The target is the bacterial large ribosomal subunit protein uL24.

Target sequence: MKLKKGDNVFVIAGKSKGKTGEITAVIKKDDKVVVTGVNIAKHHLKPSRKAPHGGIMDIPAPIQASNLMVVCPHCGKIVRIAHKITKDAKERICSKCKGSLDVKEKNVKA

Starting minibinder sequence: GYRELRVSFEYDGEDNELVFRIKGSEFSFDFLLEFIQRILYERFGEKFFRKDIERAIREFLNQ

Structure prediction before any mutation:
């Protein structure tokens, strides 16, 4: 799985095509992720003993990683993730601007 | 309107968050626990998240 929690992504295929959001959960076993505000399933709950008045639950459903591309925080383009080998780690970089996708804090000073 | 139930948990060494948006006000603690446990089991397998789910439900019911 190349995608990580915190990545801003764009949906390139499926029923949520054209939407963007931030990854909040990663399901590695299925190669899927959960994206804020994207792929929401509505569950209409009928009245029952445990829920006497029923209700509606909006549940964020996982999205296949192959349906997503990253929105680069540096150039703002929708890009593929490329890799740069550094020391004993693999760094994710933007395929277009070559900026690091692993840098959460860009040397911001207080 | 809708209220948010936020479940934060650790899975495979990473912090994760699922946000459920719920309309309606008469869901019992036990119902929410059973429902959310089923969702997490379906998505993450046999991982047990009970304490994280219980915390999220307590916070939700206290809104």
């Amino acid at each position: 799985m190349k995608l990580k929690k915190g990545d801003n992504v764009f949906v390139i295929a499926g029923k949520s095509k054209g939407k963007t959001g931030e990854i909040t959960a990663v399901i590695k076993k299925d190669d899927k992720v959960v994206v804020t505000g994207v792929n929401i399933a509505k569950h209409h709950l009928k009245p029952s003993r445990k829920a006497p008045h029923g209700g509606i639950m909006d549940i964020p459903a996982p999205i296949q990683a192959s349906n997503l591309m990253v929105v680069c925080p540096h150039c703002g383009k929708i890009v593929r993730i490329a890799h740069k080998i550094t020391k004993d780690a693999k760094e994710r970089i933007c395929s277009k601007c070559k900026g690091s996708l692993d840098v959460k804090e860009k040397n911001v000073k207080a | 309107g809708y209220r948010e139930l936020r479940v934060s948990f650790e899975y495979d060494g990473e912090d994760n968050e699922l946000v459920f948006r719920i309309k309606g006000s008469e869901f019992s603690f036990d119902f929410l626990l059973e429902f959310i446990q089923r969702i997490l089991y379906e998505r993450f397998g046999e991982k047990f998240f009970r304490k994280d789910i219980e915390r999220a439900i307590r916070e939700f019911l206290n809104q």

All structures and effects on binding here are computed predictions, plausible but not measured.

Q: Does the F35E variant still hold onto the target as well as the starting design?

A: Yes, just as well, by prediction. Phe35, in the binder's first helix, rests against the target's Met57 and Ile59. Glutamate instead hydrogen-bonds to the target's His43 and leans on its Leu45. Other binder residues pick up packing on Met57, while some is lost at the target's Ile56 and Asp58. These trades may cancel out, and the starting design remains the running best.

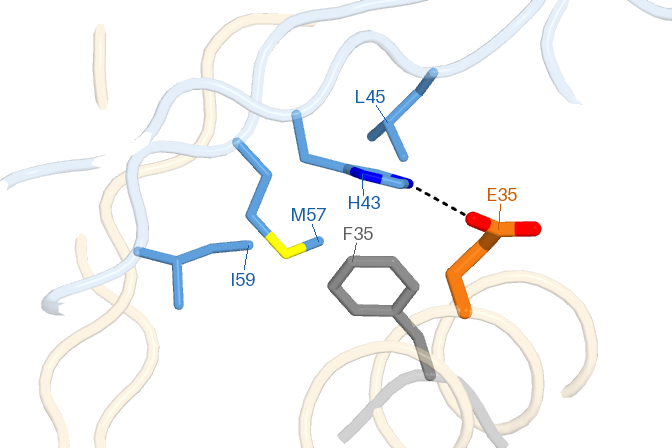
F35E, with the old side chain in gray, the new one in orange, and the target's His43, Leu45, Met57 and Ile59 in blue. These views use one predicted model apiece and draw its polar contacts as dashes; a bond that most other predictions lack is treated as absent in the text.

Q: Would you rate N16T as positive, negative or null for affinity?

A: Negative, the prediction says. Asn16, on the binder's second strand, sits against the target's Ala25 and hydrogen-bonds to the backbone of its Val26. Threonine keeps the packing but loses the bond, probably because its hydroxyl cannot reach as far as the asparagine amide. Asn16 stays.

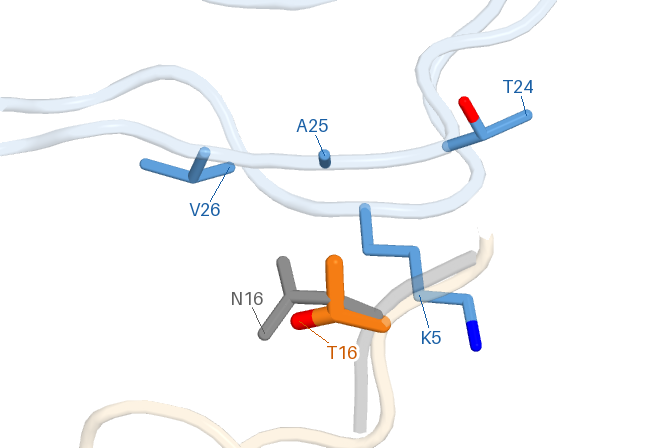
N16T beside the target's Lys5, Thr24, Ala25 and Val26.

Q: Suppose S25E+F27M goes in. What happens to binding?

A: Predicted binding increases. Both positions lie in the binder loop leading into the first helix. Ser25 has no steady contact, and Glu25 only grazes the target's His53 and Gly54. Phe27 lies against the target's Leu45 and Ala51, whereas Met27 keeps just Leu45. Next door, the binder's Ser28 now nestles against the target's Lys50 and hydrogen-bonds to its backbone. The loop may be settling more snugly, though neither substitution can be credited alone. This candidate becomes the running best.

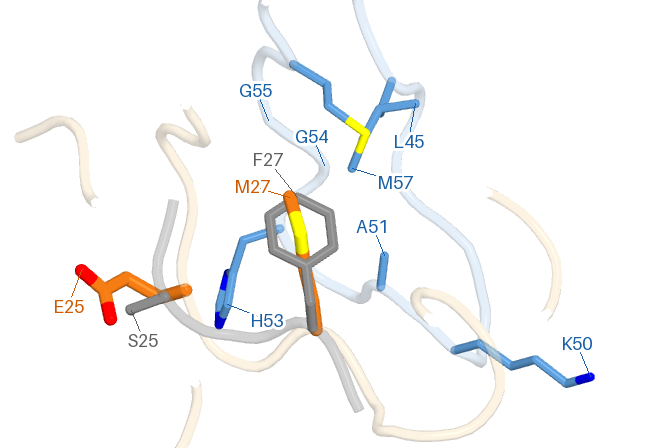
F27M and S25E among target residues including Leu45, Lys50, Ala51, His53 and Gly54.

Q: What's the binding outcome of K23E+F44W?

A: A predicted reduction. Binder residue 23 pairs its backbone with that of the target's Ile56 as either lysine or glutamate. In the first helix, Trp44 meets the target's Ile27 just as Phe44 does. The charge reversal or the larger ring could be responsible, but the contacts don't explain the drop. Neither substitution is kept.

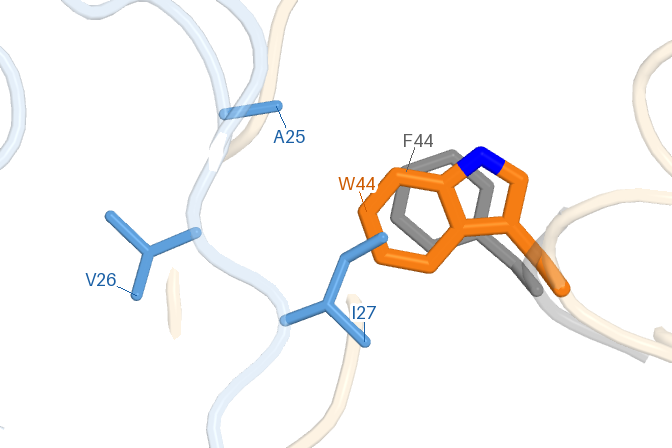
F44W with the target's Ala25, Val26 and Ile27.

Q: Does F20N+E34N strengthen or weaken the complex with the target?

A: It is predicted to weaken it greatly. In the running best, the strand residue Phe20 lies against the target's Ile59, and the helix residue Glu34 forms a salt bridge with the target's Lys50. With both changed to asparagine, the binder can no longer be placed reliably, so there are no new contacts to read. A small polar group at a hydrophobic contact is a plausible culprit, but the pair does not isolate it. The candidate is dropped.

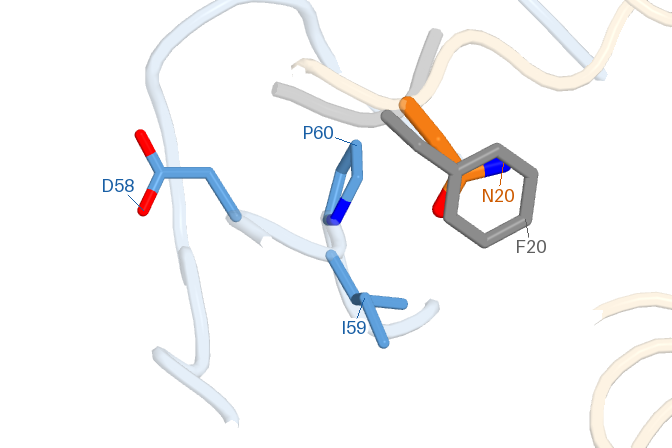
F20N with the target's Asp58, Ile59 and Pro60.

Q: Does the E17N+K23R variant hold onto the target as well as the running best?

A: No, it is expected to hold on less well. Both strand positions bond through their backbones, residue 17 to the target's Thr24 and residue 23 to its Ile56, and those bonds survive. Arginine even preserves the positive charge. The contacts leave this loss unexplained, and the running best stands.

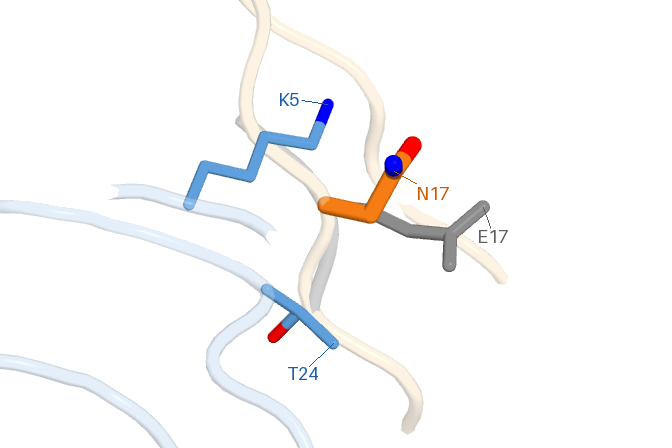
E17N near the target's Lys5 and Thr24.

Q: Is R43Y positive, negative or null for affinity?

A: Positive, as modelled. Arg43, in the binder's first helix, hydrogen-bonds to the backbone of the target's Pro60 and touches its Pro62. Tyrosine does both and also presses against the target's Ile27. An aromatic ring tipped with a hydroxyl seems well suited to a hydrophobic patch that also offers a backbone carbonyl. R43Y joins the running best.

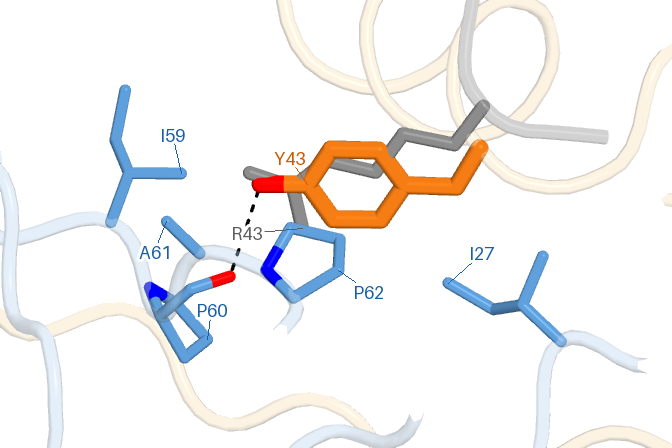
R43Y among the target's Ile27, Ile59, Pro60, Ala61 and Pro62.

Q: If V19D is introduced, what happens to binding?

A: Predicted binding stays put. Val19 sits on the binder's second strand but only brushes the target's Asp58 and Pro60, and aspartate does the same. The binder's Lys23 gains some packing against the target's Ile56. Position 19 is probably too peripheral for the new charge to matter, and valine is retained.

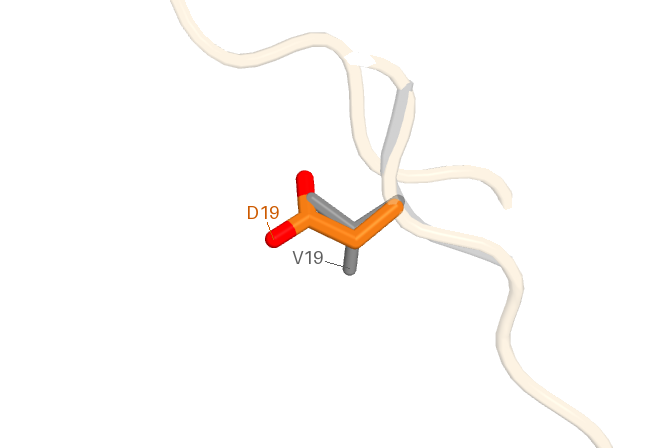
V19D, with no target residue close enough to be drawn.

Q: What's the binding outcome of V19L+I39T?

A: No meaningful shift is predicted. Leu19, like valine, merely skims the target's Asp58 and Pro60. In the first helix, Ile39 packs against the target's Ile59, which the smaller Thr39 hardly reaches, while the binder's Lys23 again gains contact with the target's Ile56. The Ile39 contact looks dispensable in this setting. Neither substitution is carried forward.

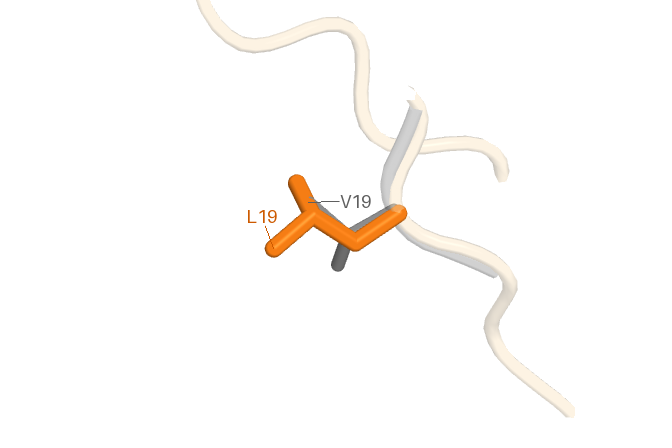
V19L, with no target residue near enough to appear.

Q: Does N16T strengthen or weaken the complex when made on the current running best?

A: It weakens it, by prediction. Threonine again stays against the target's Ala25 but gives up the bond to its Val26 backbone. This time the binder's Glu17 also loses its backbone pairing with the target's Thr24. The binder's Tyr43 shifts from the target's Ile27 toward Pro60 and Ala61, and its neighbor Phe44 reaches Ala25. The same result in two backgrounds suggests that the asparagine's hydrogen bond matters, and Asn16 remains.

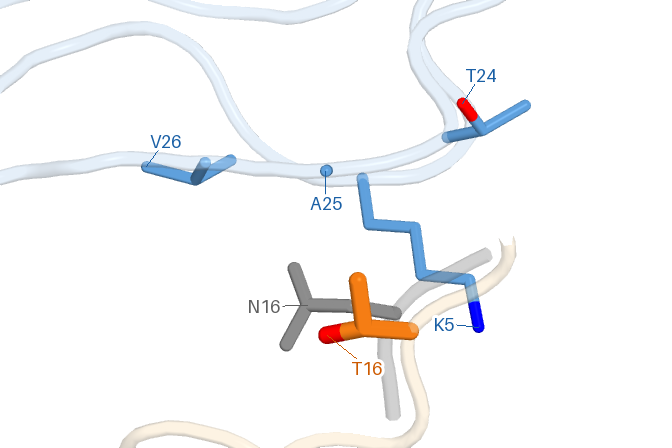
N16T in this background, with the target's Lys5, Thr24, Ala25 and Val26.

Q: Does the D12Q+E26R variant still grip the target as well as before?

A: Yes, about as well, in the model. The binder's loop residue Asp12 forms a salt bridge with the target's Lys28, which neutral Gln12 scarcely contacts. In another loop, Glu26 both hydrogen-bonds to and lies against the target's His53. Arg26 loses the bond but rests along His53 and the adjacent Pro52. Either these polar contacts are worth little or the added packing compensates. The running best is unchanged.

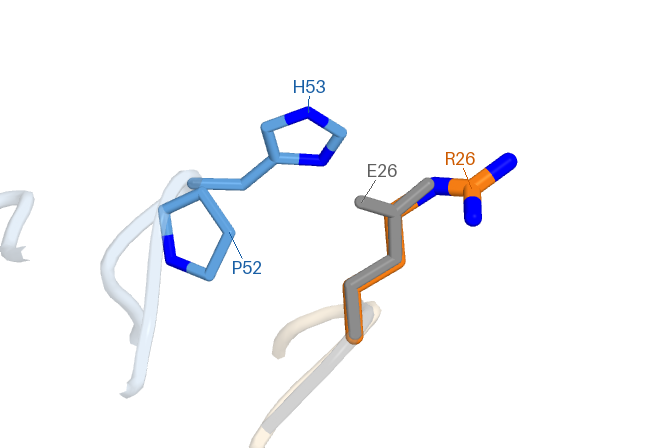
E26R next to the target's Pro52 and His53.

Q: How does E25K+L61M rate for affinity: positive, negative or null?

A: Null, going by the prediction. The binder's Glu25 is at the fringe of the target's His53 and Gly54, and Lys25 only grazes His53. Residue 61, in the binder's second helix, has no steady target contact as leucine or methionine. The charge at position 25 therefore seems unimportant, and the candidate is set aside.

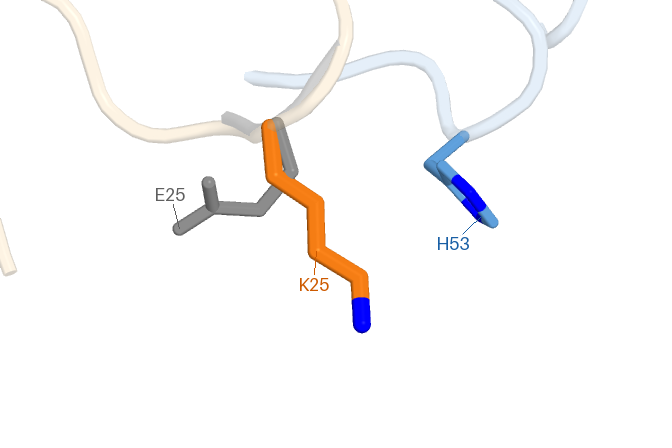
E25K with the target's His53.

Q: Say F20M is introduced. What happens to binding?

A: Computed binding stays put. Methionine takes over the phenylalanine's contact with the target's Ile59. Around it, the binder's Tyr43 trades the target's Ile27 for Ile59 and Ala61, and the binder's Leu18 loses touch with the target's Val34. Set beside F20N+E34N, this suggests that position 20 needs hydrophobic bulk more than a ring. Phe20 is kept.

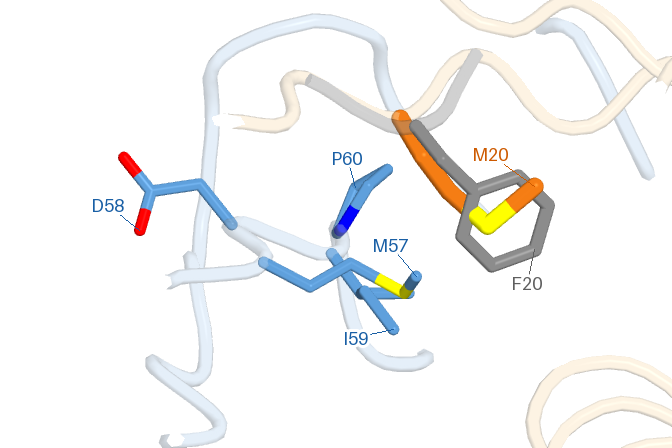
F20M alongside the target's Met57, Asp58, Ile59 and Pro60.

Q: What's the binding outcome of D15P?

A: No meaningful shift in predicted binding. Asp15, near the start of the binder's second strand, lightly touches the target's Lys5 and Thr24, and proline just brushes Lys5. Proline often disrupts strands because it lacks a backbone NH, but a spot this near the end may be forgiving. The running best does not change.

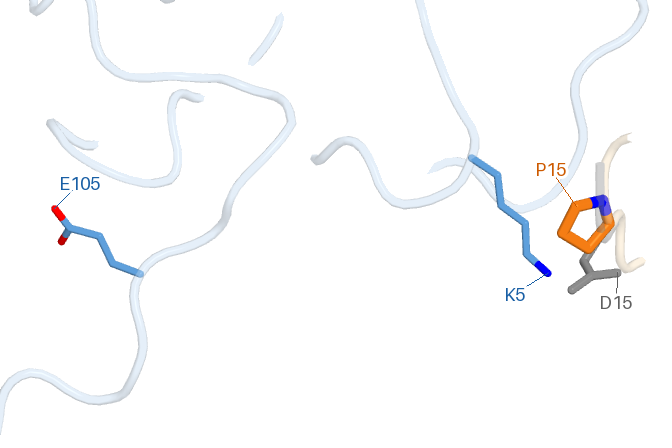
D15P with the target's Lys5 and Glu105.

Q: Does E17R strengthen or weaken the complex?

A: Neither, as predicted. Binder residue 17 hydrogen-bonds to the target's Thr24 through its backbone, which arginine does just as glutamate does. That probably explains why the charge reversal is tolerated. It also hints that K23R was the problem in E17N+K23R, although asparagine could behave differently from arginine in a strand. Glu17 stays.

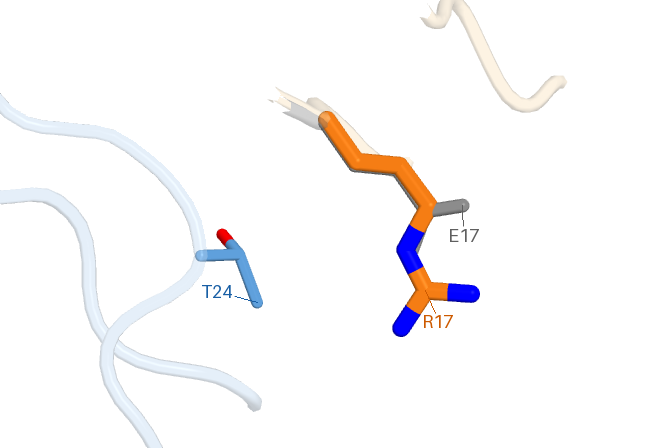
E17R beside the target's Thr24.

Q: Does the D15E+F35K variant still hold onto the target as well as before?

A: Yes, and it is predicted to hold on even better. Glu15, like aspartate, only skims the target's Lys5 and Thr24. Phe35 here lies against the target's His43, Met57 and Ile59, whereas Lys35 barely reaches its Leu45. The salt bridge from the binder's Glu34 to the target's Lys50 also disappears. These losses don't explain a gain, and neither substitution is tested alone. Together with F35E, though, the result suggests that position 35 can do without its ring. This candidate becomes the running best.

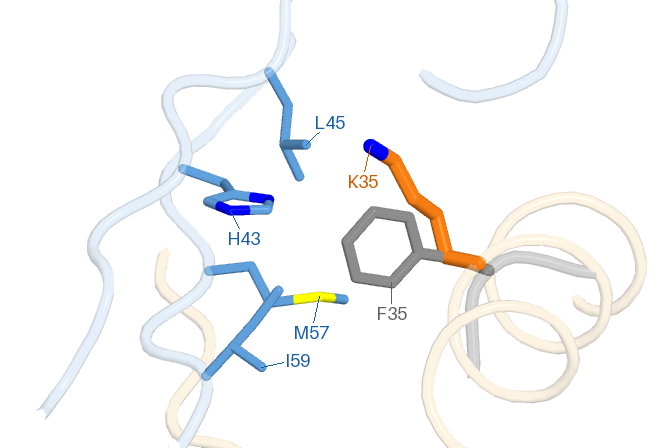
F35K with the target's His43, Leu45, Met57 and Ile59.

Q: Would you call L18M+E26G positive, negative or null for affinity?

A: Negative, by prediction. On the strand, Met18 keeps leucine's contact with the target's Val34. In the loop, Gly26 gives up glutamate's hydrogen bond and packing with the target's His53, and only grazes its Lys50, Ala51 and Pro52. Farther off, the binder's Asp12, Phe20 and Arg21 lose contacts, although its Tyr43 gains some. Since arginine at 26 keeps the His53 packing and is tolerated, losing that packing or loosening the loop may be the cost, but L18M could contribute. Both are discarded.

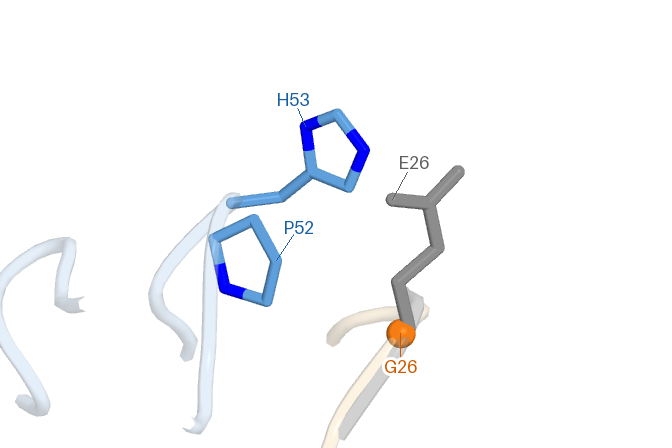
E26G near the target's Pro52 and His53.

Q: Suppose N16Q+F49P goes in. What happens to binding?

A: Predicted binding decreases. Gln16 preserves asparagine's packing on the target's Ala25 and its bond to the Val26 backbone, and binder residue 49 has no steady target contact before or after. Elsewhere, contacts are gained at the target's His43 and Met57 and lost at its Asp58 and Pro60. Proline may distort the binder's second helix, or the longer glutamine may nudge the strand, but the pair cannot distinguish these. The running best stands.

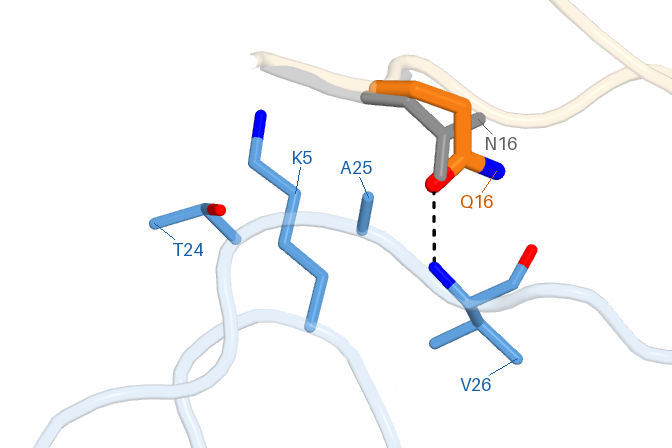
N16Q with the target's Lys5, Thr24, Ala25 and Val26.

The overall best design carries D15E+S25E+F27M+F35K+R43Y and is predicted to bind far better than the start, with a confidently modelled interface.

Final sequence: GYRELRVSFEYDGEENELVFRIKGEEMSFDFLLEKIQRILYEYFGEKFFRKDIERAIREFLNQ

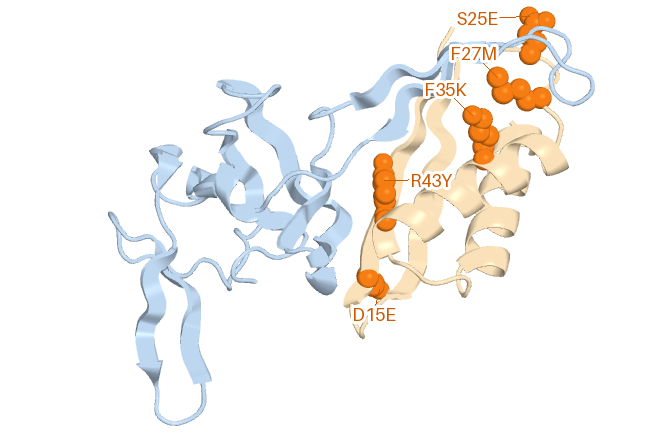
The whole final complex, with the target in pale blue, the binder in pale orange, and side chains that differ from the start as orange spheres.

Against uL24, the predictions favor a binder strand whose backbone pairs with the target's Thr24, Asp58 and Ile56, through positions 17, 21 and 23 respectively. Along that strand, they favor asparagine at 16 to reach the target's Val26 backbone, and a large hydrophobic side chain at 20, phenylalanine or methionine, against its Ile59. The binder's Tyr2, Leu18, Ile22, Phe31 and Phe44 supply further packing, though none is tested alone.

The clearest single gain is tyrosine at 43, which covers the target's Ile27 and Pro62 while bonding to its Pro60 backbone. In the binder's loop, the predictions favor a side chain at 26 long enough to lie against the target's His53, and Glu25 with Met27, a pairing that brings Ser28 onto the target's Lys50. Glu15 with Lys35 is also favored, for reasons the contacts don't reveal. Binder positions 15, 19, 25 and 35 accept quite different side chains.

The predictions argue against threonine at 16 and, most strongly, against asparagine at 20 and 34 together. Glycine at 26, proline in the second helix and replacements for Lys23 also look best avoided, though each is seen only alongside another substitution.